An arginine in a loop of NirD, the nitrite reductase small subunit, stands out at this binding site. It offers a binder both a charged side chain and a backbone for hydrogen bonding, near a strand edge and several nonpolar patches.

Target: MSTQFAEETLEETLSFAPVCRSEELEPGWGEALLLEGAQLALFRTDADTFYATSHHCPTSSAKVMARGILGDTVVEGQAVATVACPLHKEVYRLDTGACLNADSPALPVHKMMEVEGQLWMEQIK

Starting minibinder: SPPPPLLLAIEADEDFLKEIMKHPKEIGEAYAEQQGDDGSSDEILMELIRELLERMERYRERRRRR

Predicted starting complex, target first:
């Protein structure tokens, strides 16, 4: 299967859009991104693990999540990657967006995939 | 076709610096926690600000070269 057919499948069948090259993301940092009119935060937590969230903090609406504090915790015996809002330390799991330490709305999250160094994100409805 | 995604690295750092100016103690304390020591949150905040300014300059240089 050619690269063109794989890209068509991601866009048309699975509803994923191209984002950027994985090498454009520094491990341990977040980067803000404008995609389809939305401001998003992309995180690279290690060499091959990536997450996408809203750039807006759910509690304050401040555009700060790309500078959130990355971490991990244990939930039901499993390590879970997290990001904390730097303003008030709300901690969100990166896989679901659920807040772990406050009554906060969930942080919107989007699935990501890497294919041969190209990052893809599920399209925003 | 739609325009390619746009990294907002400079704009994000500018917006975060604005939040630091509004909430310096809270942000300094949040970052101090990751250090795991009794270091001054003011010193950690000043280092964070310096790093953000350096990152913004690196991104401005990349945009000029394009």
């Amino acid at each position: 299967m050619s690269t063109q057919f794989a890209e068509e499948t991601l866009e048309e069948t699975l509803s994923f859009a191209p984002v950027c090259r994985s090498e454009e993301l520094e491990p341990g940092w977040g980067e803000a991104l404008l995609l389809e009119g939305a401001q998003l935060a992309l995180f690279r937590t290690d060499a091959d693990t990536f997450y996408a969230t809203s750039h807006h903090c759910p509690t304050s609406s401040a555009k700060v999540m790309a500078r959130g504090i990355l971490g991990d915790t244990v939930v039901e015996g499993q390590a879970v990657a997290t990001v904390a809002c730097p303003l008030h330390k709300e901690v969100y799991r990166l896989d679901t967006g659920a807040c772990l330490n406050a009554d906060s709305p969930a942080l919107p999250v989007h699935k990501m995939m890497e294919v041969e160094g190209q990052l893809w994100m599920e399209q925003i409805k | 076709s739609p325009p390619p995604p746009l990294l907002l690295a400079i704009e994000a750092d500018e917006d975060f610096l604005k939040e630091i100016m509004k909430h310096p103690k809270e942000i300094g304390e949040a970052y101090a926690e990751q250090q795991g020591d009794d270091g001054s949150s003011d010193e950690i905040l000043m280092e964070l600000i310096r790093e953000l300014l350096e990152r913004m300059e690196r991104y401005r240089e990349r945009r000029r070269r394009r």

All structures and binding outcomes here are computed by a predictive model, not measured.

That arginine, target R67, meets binder D13, F16 and Y31. The binder's opening loop follows target strand residues A32 to L34, and its third helix covers target W29. Each variant is made from, and compared with, the best design so far, called the template.

## Variant 1

What do L7I, H23N and E29L do to binding?

Prediction: They leave it about the same, and the template stays. Binder loop positions 7 and 23 lose their packing against target L33 and L87 respectively, and position 29 in helix 2 stops grazing target K89. These contacts appear dispensable here.

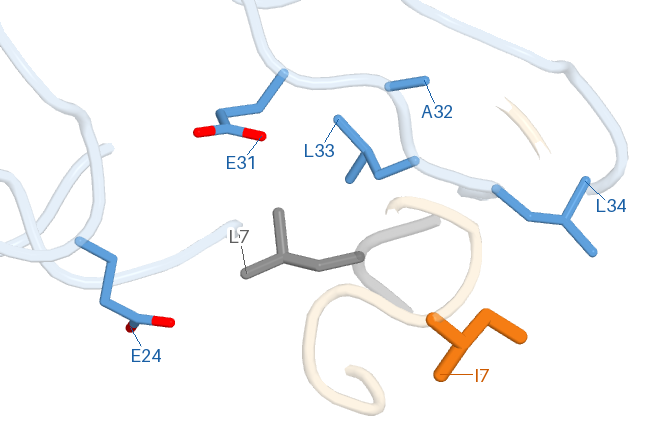
L7I near target E24, A32, L33 and L34, with the old side chain gray, the new one orange and target residues blue. In every panel, a dashed line is a polar contact in that particular model; a bond that most other predictions lack is treated as absent in the text.

## Variant 2

What's the verdict on L6F, L8H and Y31L?

Prediction: Unfavourable, with weaker binding expected, so the changes are dropped. In the template, binder L6 and L8 make backbone hydrogen bonds to target L34 and A32, while binder Y31 bonds to the target R67 backbone. Leucine lacks tyrosine's hydroxyl, which may matter, but the variant cannot be placed reliably.

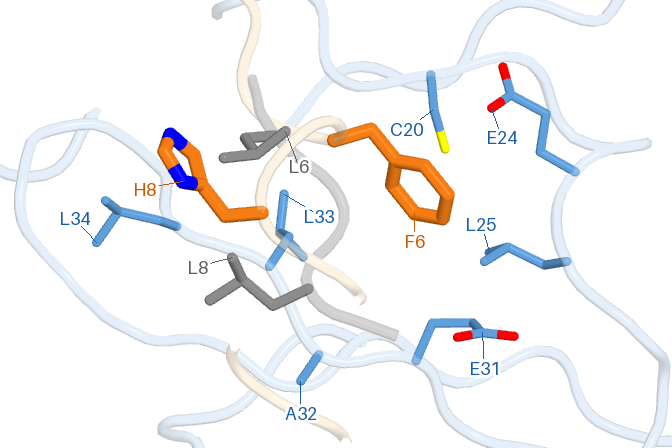
L8H and L6F beside target A32, L33 and L34.

## Variant 3

Do P5E, L6Y and R66Q hurt binding?

Prediction: No, they are essentially neutral, and the template stands. Binder position 5 leaves target V19, L33 and L35, and position 6 loses its backbone bond to target L34. The binder's last residue has no lasting contact either way. The opening loop seems to tolerate some loosening.

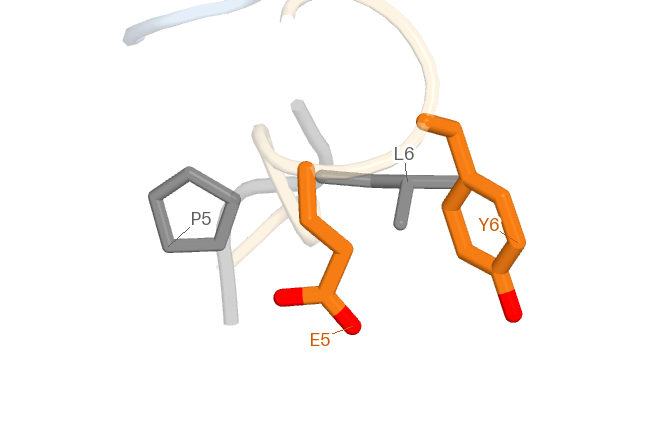
P5E and L6Y, with the old binder laid onto the new pose.

## Variant 4

What is the binding consequence of L8G, F16R and E33R?

Prediction: Reduced binding, so none is kept. In the template, binder L8 lies along the target strand, F16 rests on target V64, R67 and P86, and binder E33 forms a salt bridge with target K89. The new arrangement is uncertain, but lost nonpolar bulk and added positive charge near target R67 and K89 could both contribute.

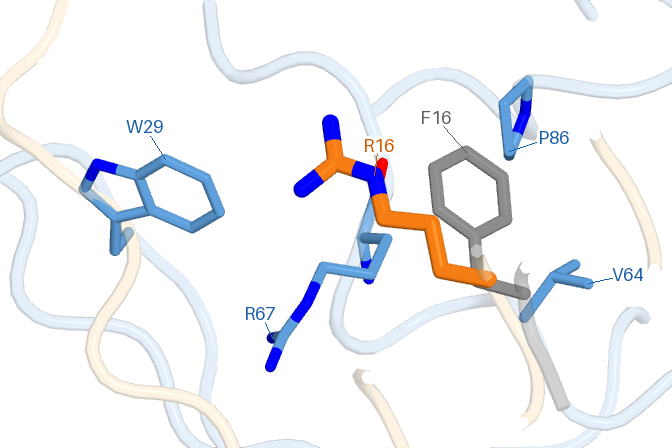
F16R laid onto the earlier pose, among target W29, V64, R67 and P86.

## Variant 5

Does Q34F reduce the binder's affinity?

Prediction: No, modelled affinity increases, and this becomes the template. Binder Q34 in helix 2 only brushes target I69, whereas phenylalanine settles against target I69, A84, K89 and V91. The ring probably buries nonpolar surface, including the lysine's hydrocarbon stem, that polar glutamine leaves unused.

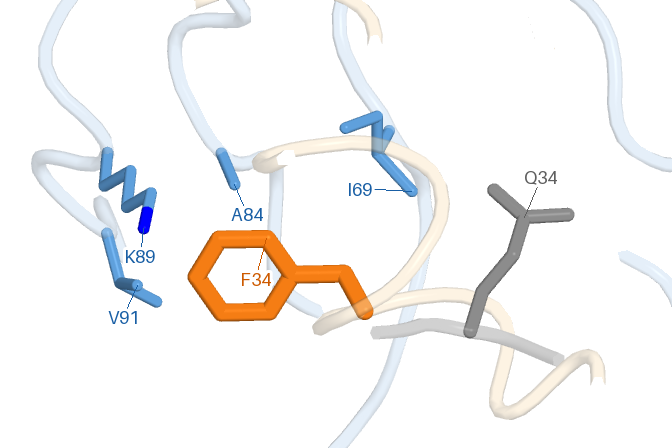
Q34F with target I69, A84, K89 and V91.

## Variant 6

How do A12S, E29R and R55E affect binding?

Prediction: They impair it greatly and are discarded. Binder A12 and E29 make only glancing contacts in the template, but R55 in helix 3 lies on target W29 and forms salt bridges with target E26 and E31. Reversing its charge plausibly creates repulsion, though no dependable structure emerges and the change is not tested alone.

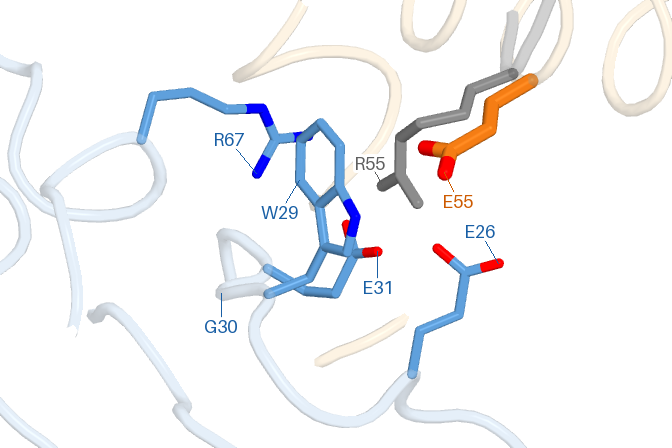
R55E laid onto the earlier pose, near target E26, W29, E31 and R67.

## Variant 7

How does F16I fare?

Prediction: Unfavourably, with weaker computed binding, so F16 stays. This helix 1 ring contacts target R67 and P86 in the template. Isoleucine reaches both, plus target V64, but the binder shifts. Binder D13 and E19 gain contacts, while H23 loses target L87 and binder A30 loses target P86 and K89. The flat ring may seat the whole binder better than a branched side chain.

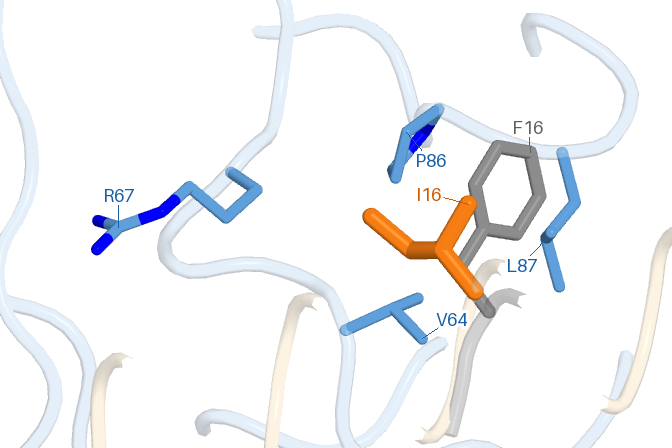
F16I with target V64, R67, P86 and L87, the old binder laid onto the new pose.

## Variant 8

Is binding harmed by A9E and F34W?

Prediction: Yes, it is expected to suffer, and the template stays. Beforehand, binder A9 skims target E31, A32 and R67, and binder F34 covers the target I69 patch. The variant's placement is unresolved. Tryptophan may be too large, glutamate may be repelled by target E31, or both.

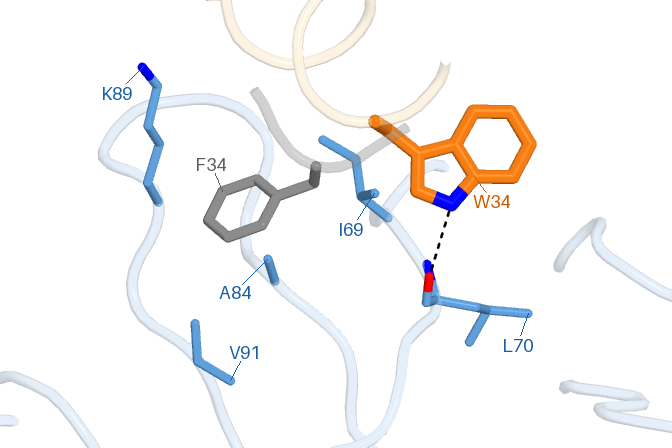
F34W beside target I69, A84, K89 and V91.

## Variant 9

What does L6H mean for binding?

Prediction: Enhanced binding, and H6 enters the template. In the binder's opening loop, leucine makes a backbone hydrogen bond to target L34, while the more polar histidine holds no consistent contact. The contacts do not explain this gain.

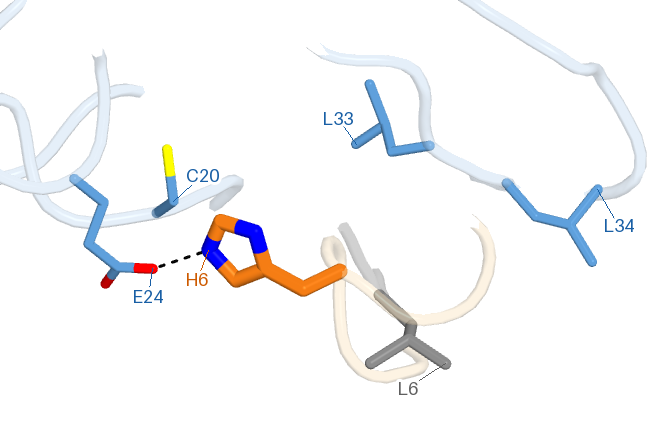
L6H near target C20, E24, L33 and L34.

## Variant 10

Do L8Y, Q35E and L52T lower affinity?

Prediction: Yes, computed affinity falls sharply, and the set is rejected. In the template, binder L8 lies against target A32, L33 and L34, binder Q35 grazes target I69, and binder L52 meets target W29. All three replacements add polarity near nonpolar surface, but this variant yields no trustworthy structure and cannot show which is responsible.

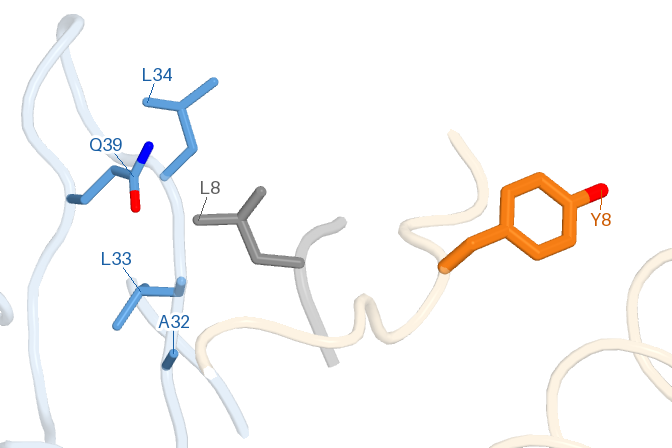
L8Y laid onto the earlier pose, with target A32, L33, L34 and Q39.

## Variant 11

What happens to binding with P4S, L8Y and D42E?

Prediction: It strengthens, and all three carry forward. Unlike proline, binder S4 hydrogen-bonds to target V19 and E24 and touches target C20, perhaps helped by its hydroxyl and free backbone NH. Binder Y8 keeps leucine's packing and adds a backbone bond to target A32, while binder position 42 stays out of contact. Elsewhere, binder H6 engages the strand and L52 leaves target W29. Tyrosine at position 8 is evidently acceptable in this company.

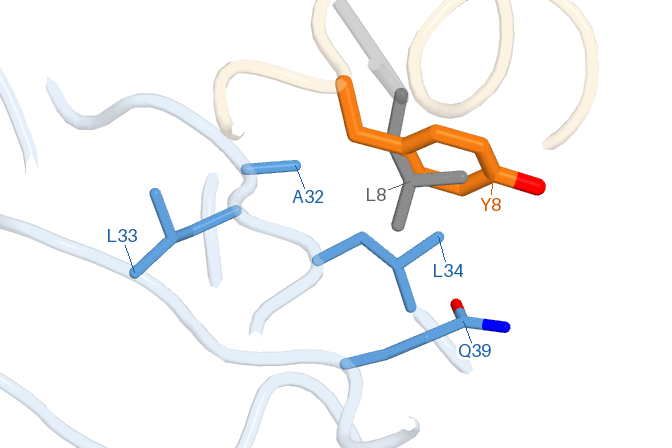
L8Y against target A32, L33, L34 and Q39.

## Variant 12

What's the verdict on L52T alone?

Prediction: Strongly unfavourable, with much weaker binding expected, so L52 remains. This helix 3 leucine now leans on target R67, a contact threonine loses. Binder F16 also loses target V64 and P86, and binder E51 loses target W29. Shorter, more polar and less suited to helices, threonine probably unsettles the surrounding interface, which could also explain variant 10.

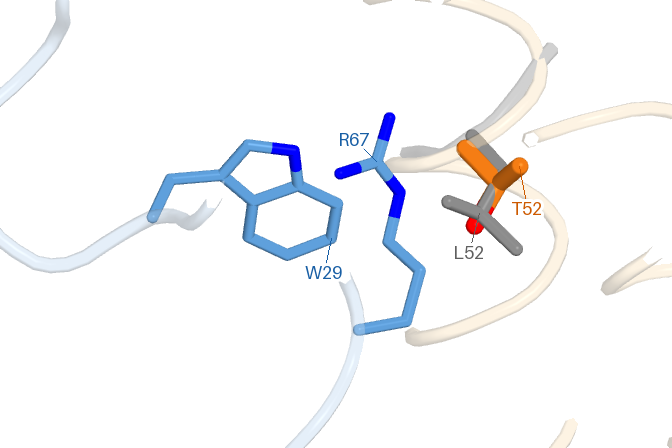
L52T with target W29 and R67.

## Variant 13

Do H23L and Y31F hurt binding?

Prediction: Yes, badly, and neither is kept. In the template, binder H23 touches target L87, while binder Y31 rests on target I69 and bonds to the target R67 backbone. Phenylalanine lacks the hydroxyl, as does leucine in variant 2. That is a plausible shared cause, although neither variant isolates it or gives a reliable structure.

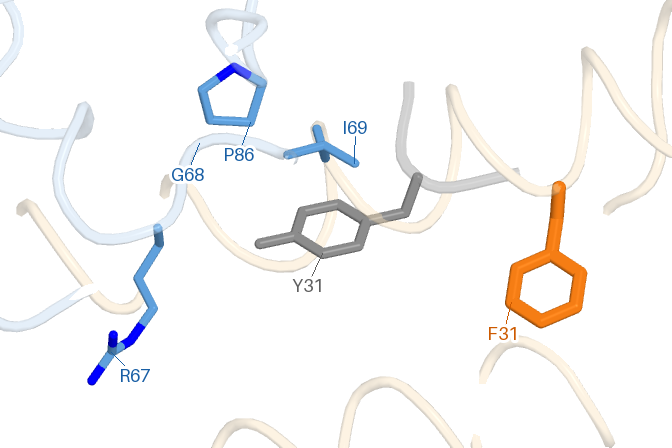
Y31F laid onto the earlier pose, near target R67, G68, I69 and P86.

## Variant 14

What is the binding consequence of A9P and D15E?

Prediction: Enhanced binding, giving a new template. At the start of helix 1, where proline is often tolerated, binder position 9 still grazes target E31 but no longer A32. Binder position 15 loses a faint contact with target K63. The opening loop trades contacts, with binder P5 gaining target V19 and L35 as binder S4 releases target V19 and C20. No clear cause stands out.

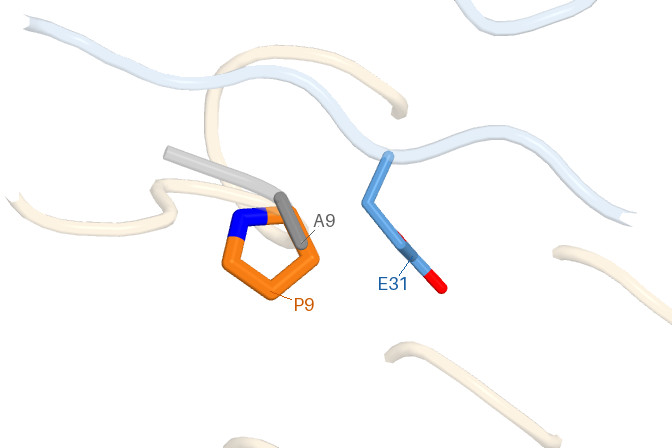
A9P beside target E31.

## Variant 15

Do P3I, E19I and D37G reduce affinity?

Prediction: No, modelled affinity rises, and all three join the template. In helix 1, binder I19 keeps glutamate's contact with target V64 and adds target L87, a nonpolar match that may contribute. Binder I3 newly brushes target E24, and binder loop position 37 remains out of contact. Binder S4 also regains its hydrogen bonds as P5 lets go.

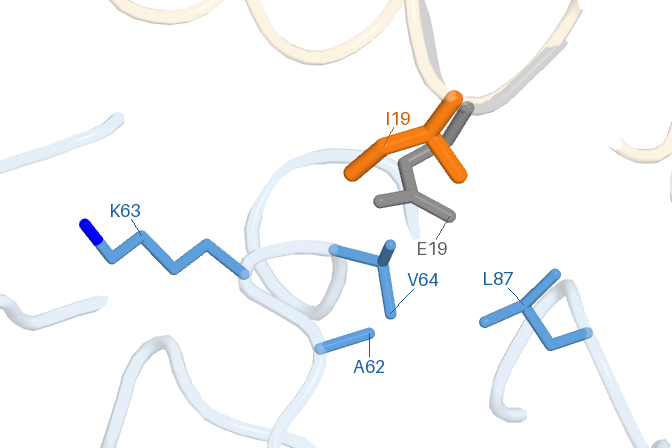
E19I with target A62, K63, V64 and L87.

## Variant 16

What do Y8F, F16V and E26S do to binding?

Prediction: They impair it severely, and the template stands. There, binder Y8 follows the target strand, F16 covers target V64, R67 and P86, and binder E26 skims target P86 and L87. The variant's position is uncertain. Losing the ring at position 16 echoes F16I, but the other changes may share the cost.

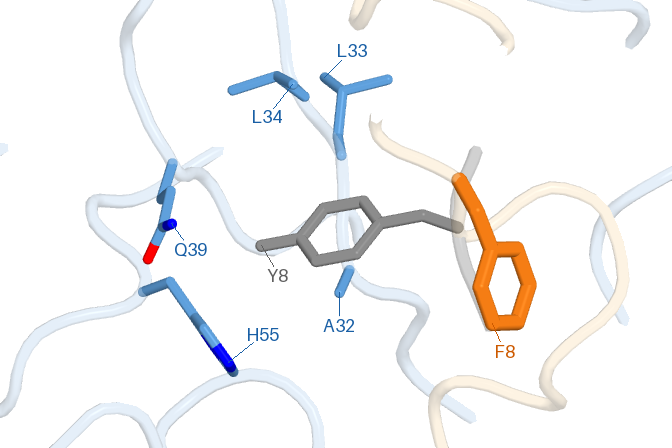
Y8F laid onto the earlier pose, near target A32, L33, L34 and H55.

## What the target wants

The best design is variant 15, predicted to bind far better than the start: SPISPHLYPIEADEEFLKIIMKHPKEIGEAYAEFQGGDGSSEEILMELIRELLERMERYRERRRRR

It carries P3I, P4S, L6H, L8Y, A9P, D15E, E19I, Q34F, D37G and D42E, and its interface is modelled with confidence.

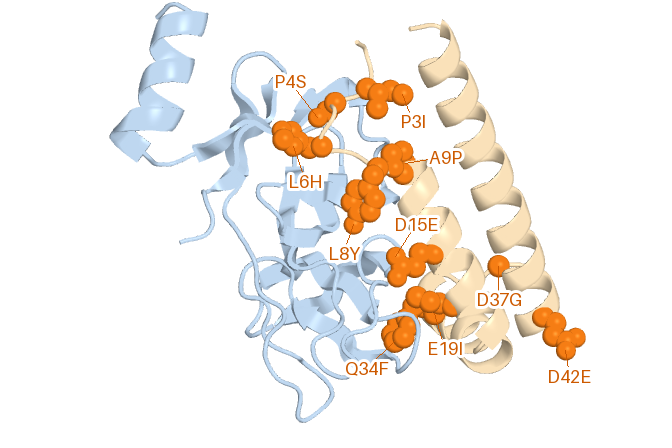
The final complex, with the target pale blue, the binder pale orange and side chains that differ from the start as orange spheres.

The predictions most clearly favour well-fitted nonpolar side chains: binder F34 on the target's I69 and V91 patch, binder F16 by target R67 and P86, and binder L52 against target R67. Single changes support each choice, and also favour histidine over leucine at binder position 6, for unclear reasons.

Combined changes more tentatively favour binder I19 against target V64 and L87, the binder Y31 hydroxyl at the target R67 backbone, and a positive binder R55 facing target E26 and E31. In the opening loop, binder S4, H6 and Y8 supply hydrogen bonds along the target's strands.

The predictions argue against isoleucine at binder position 16 and threonine at 52. Less certainly, they discourage valine or arginine at 16, tryptophan at 34, glycine or histidine at 8, losing the hydroxyl at 31, and a negative charge at 55.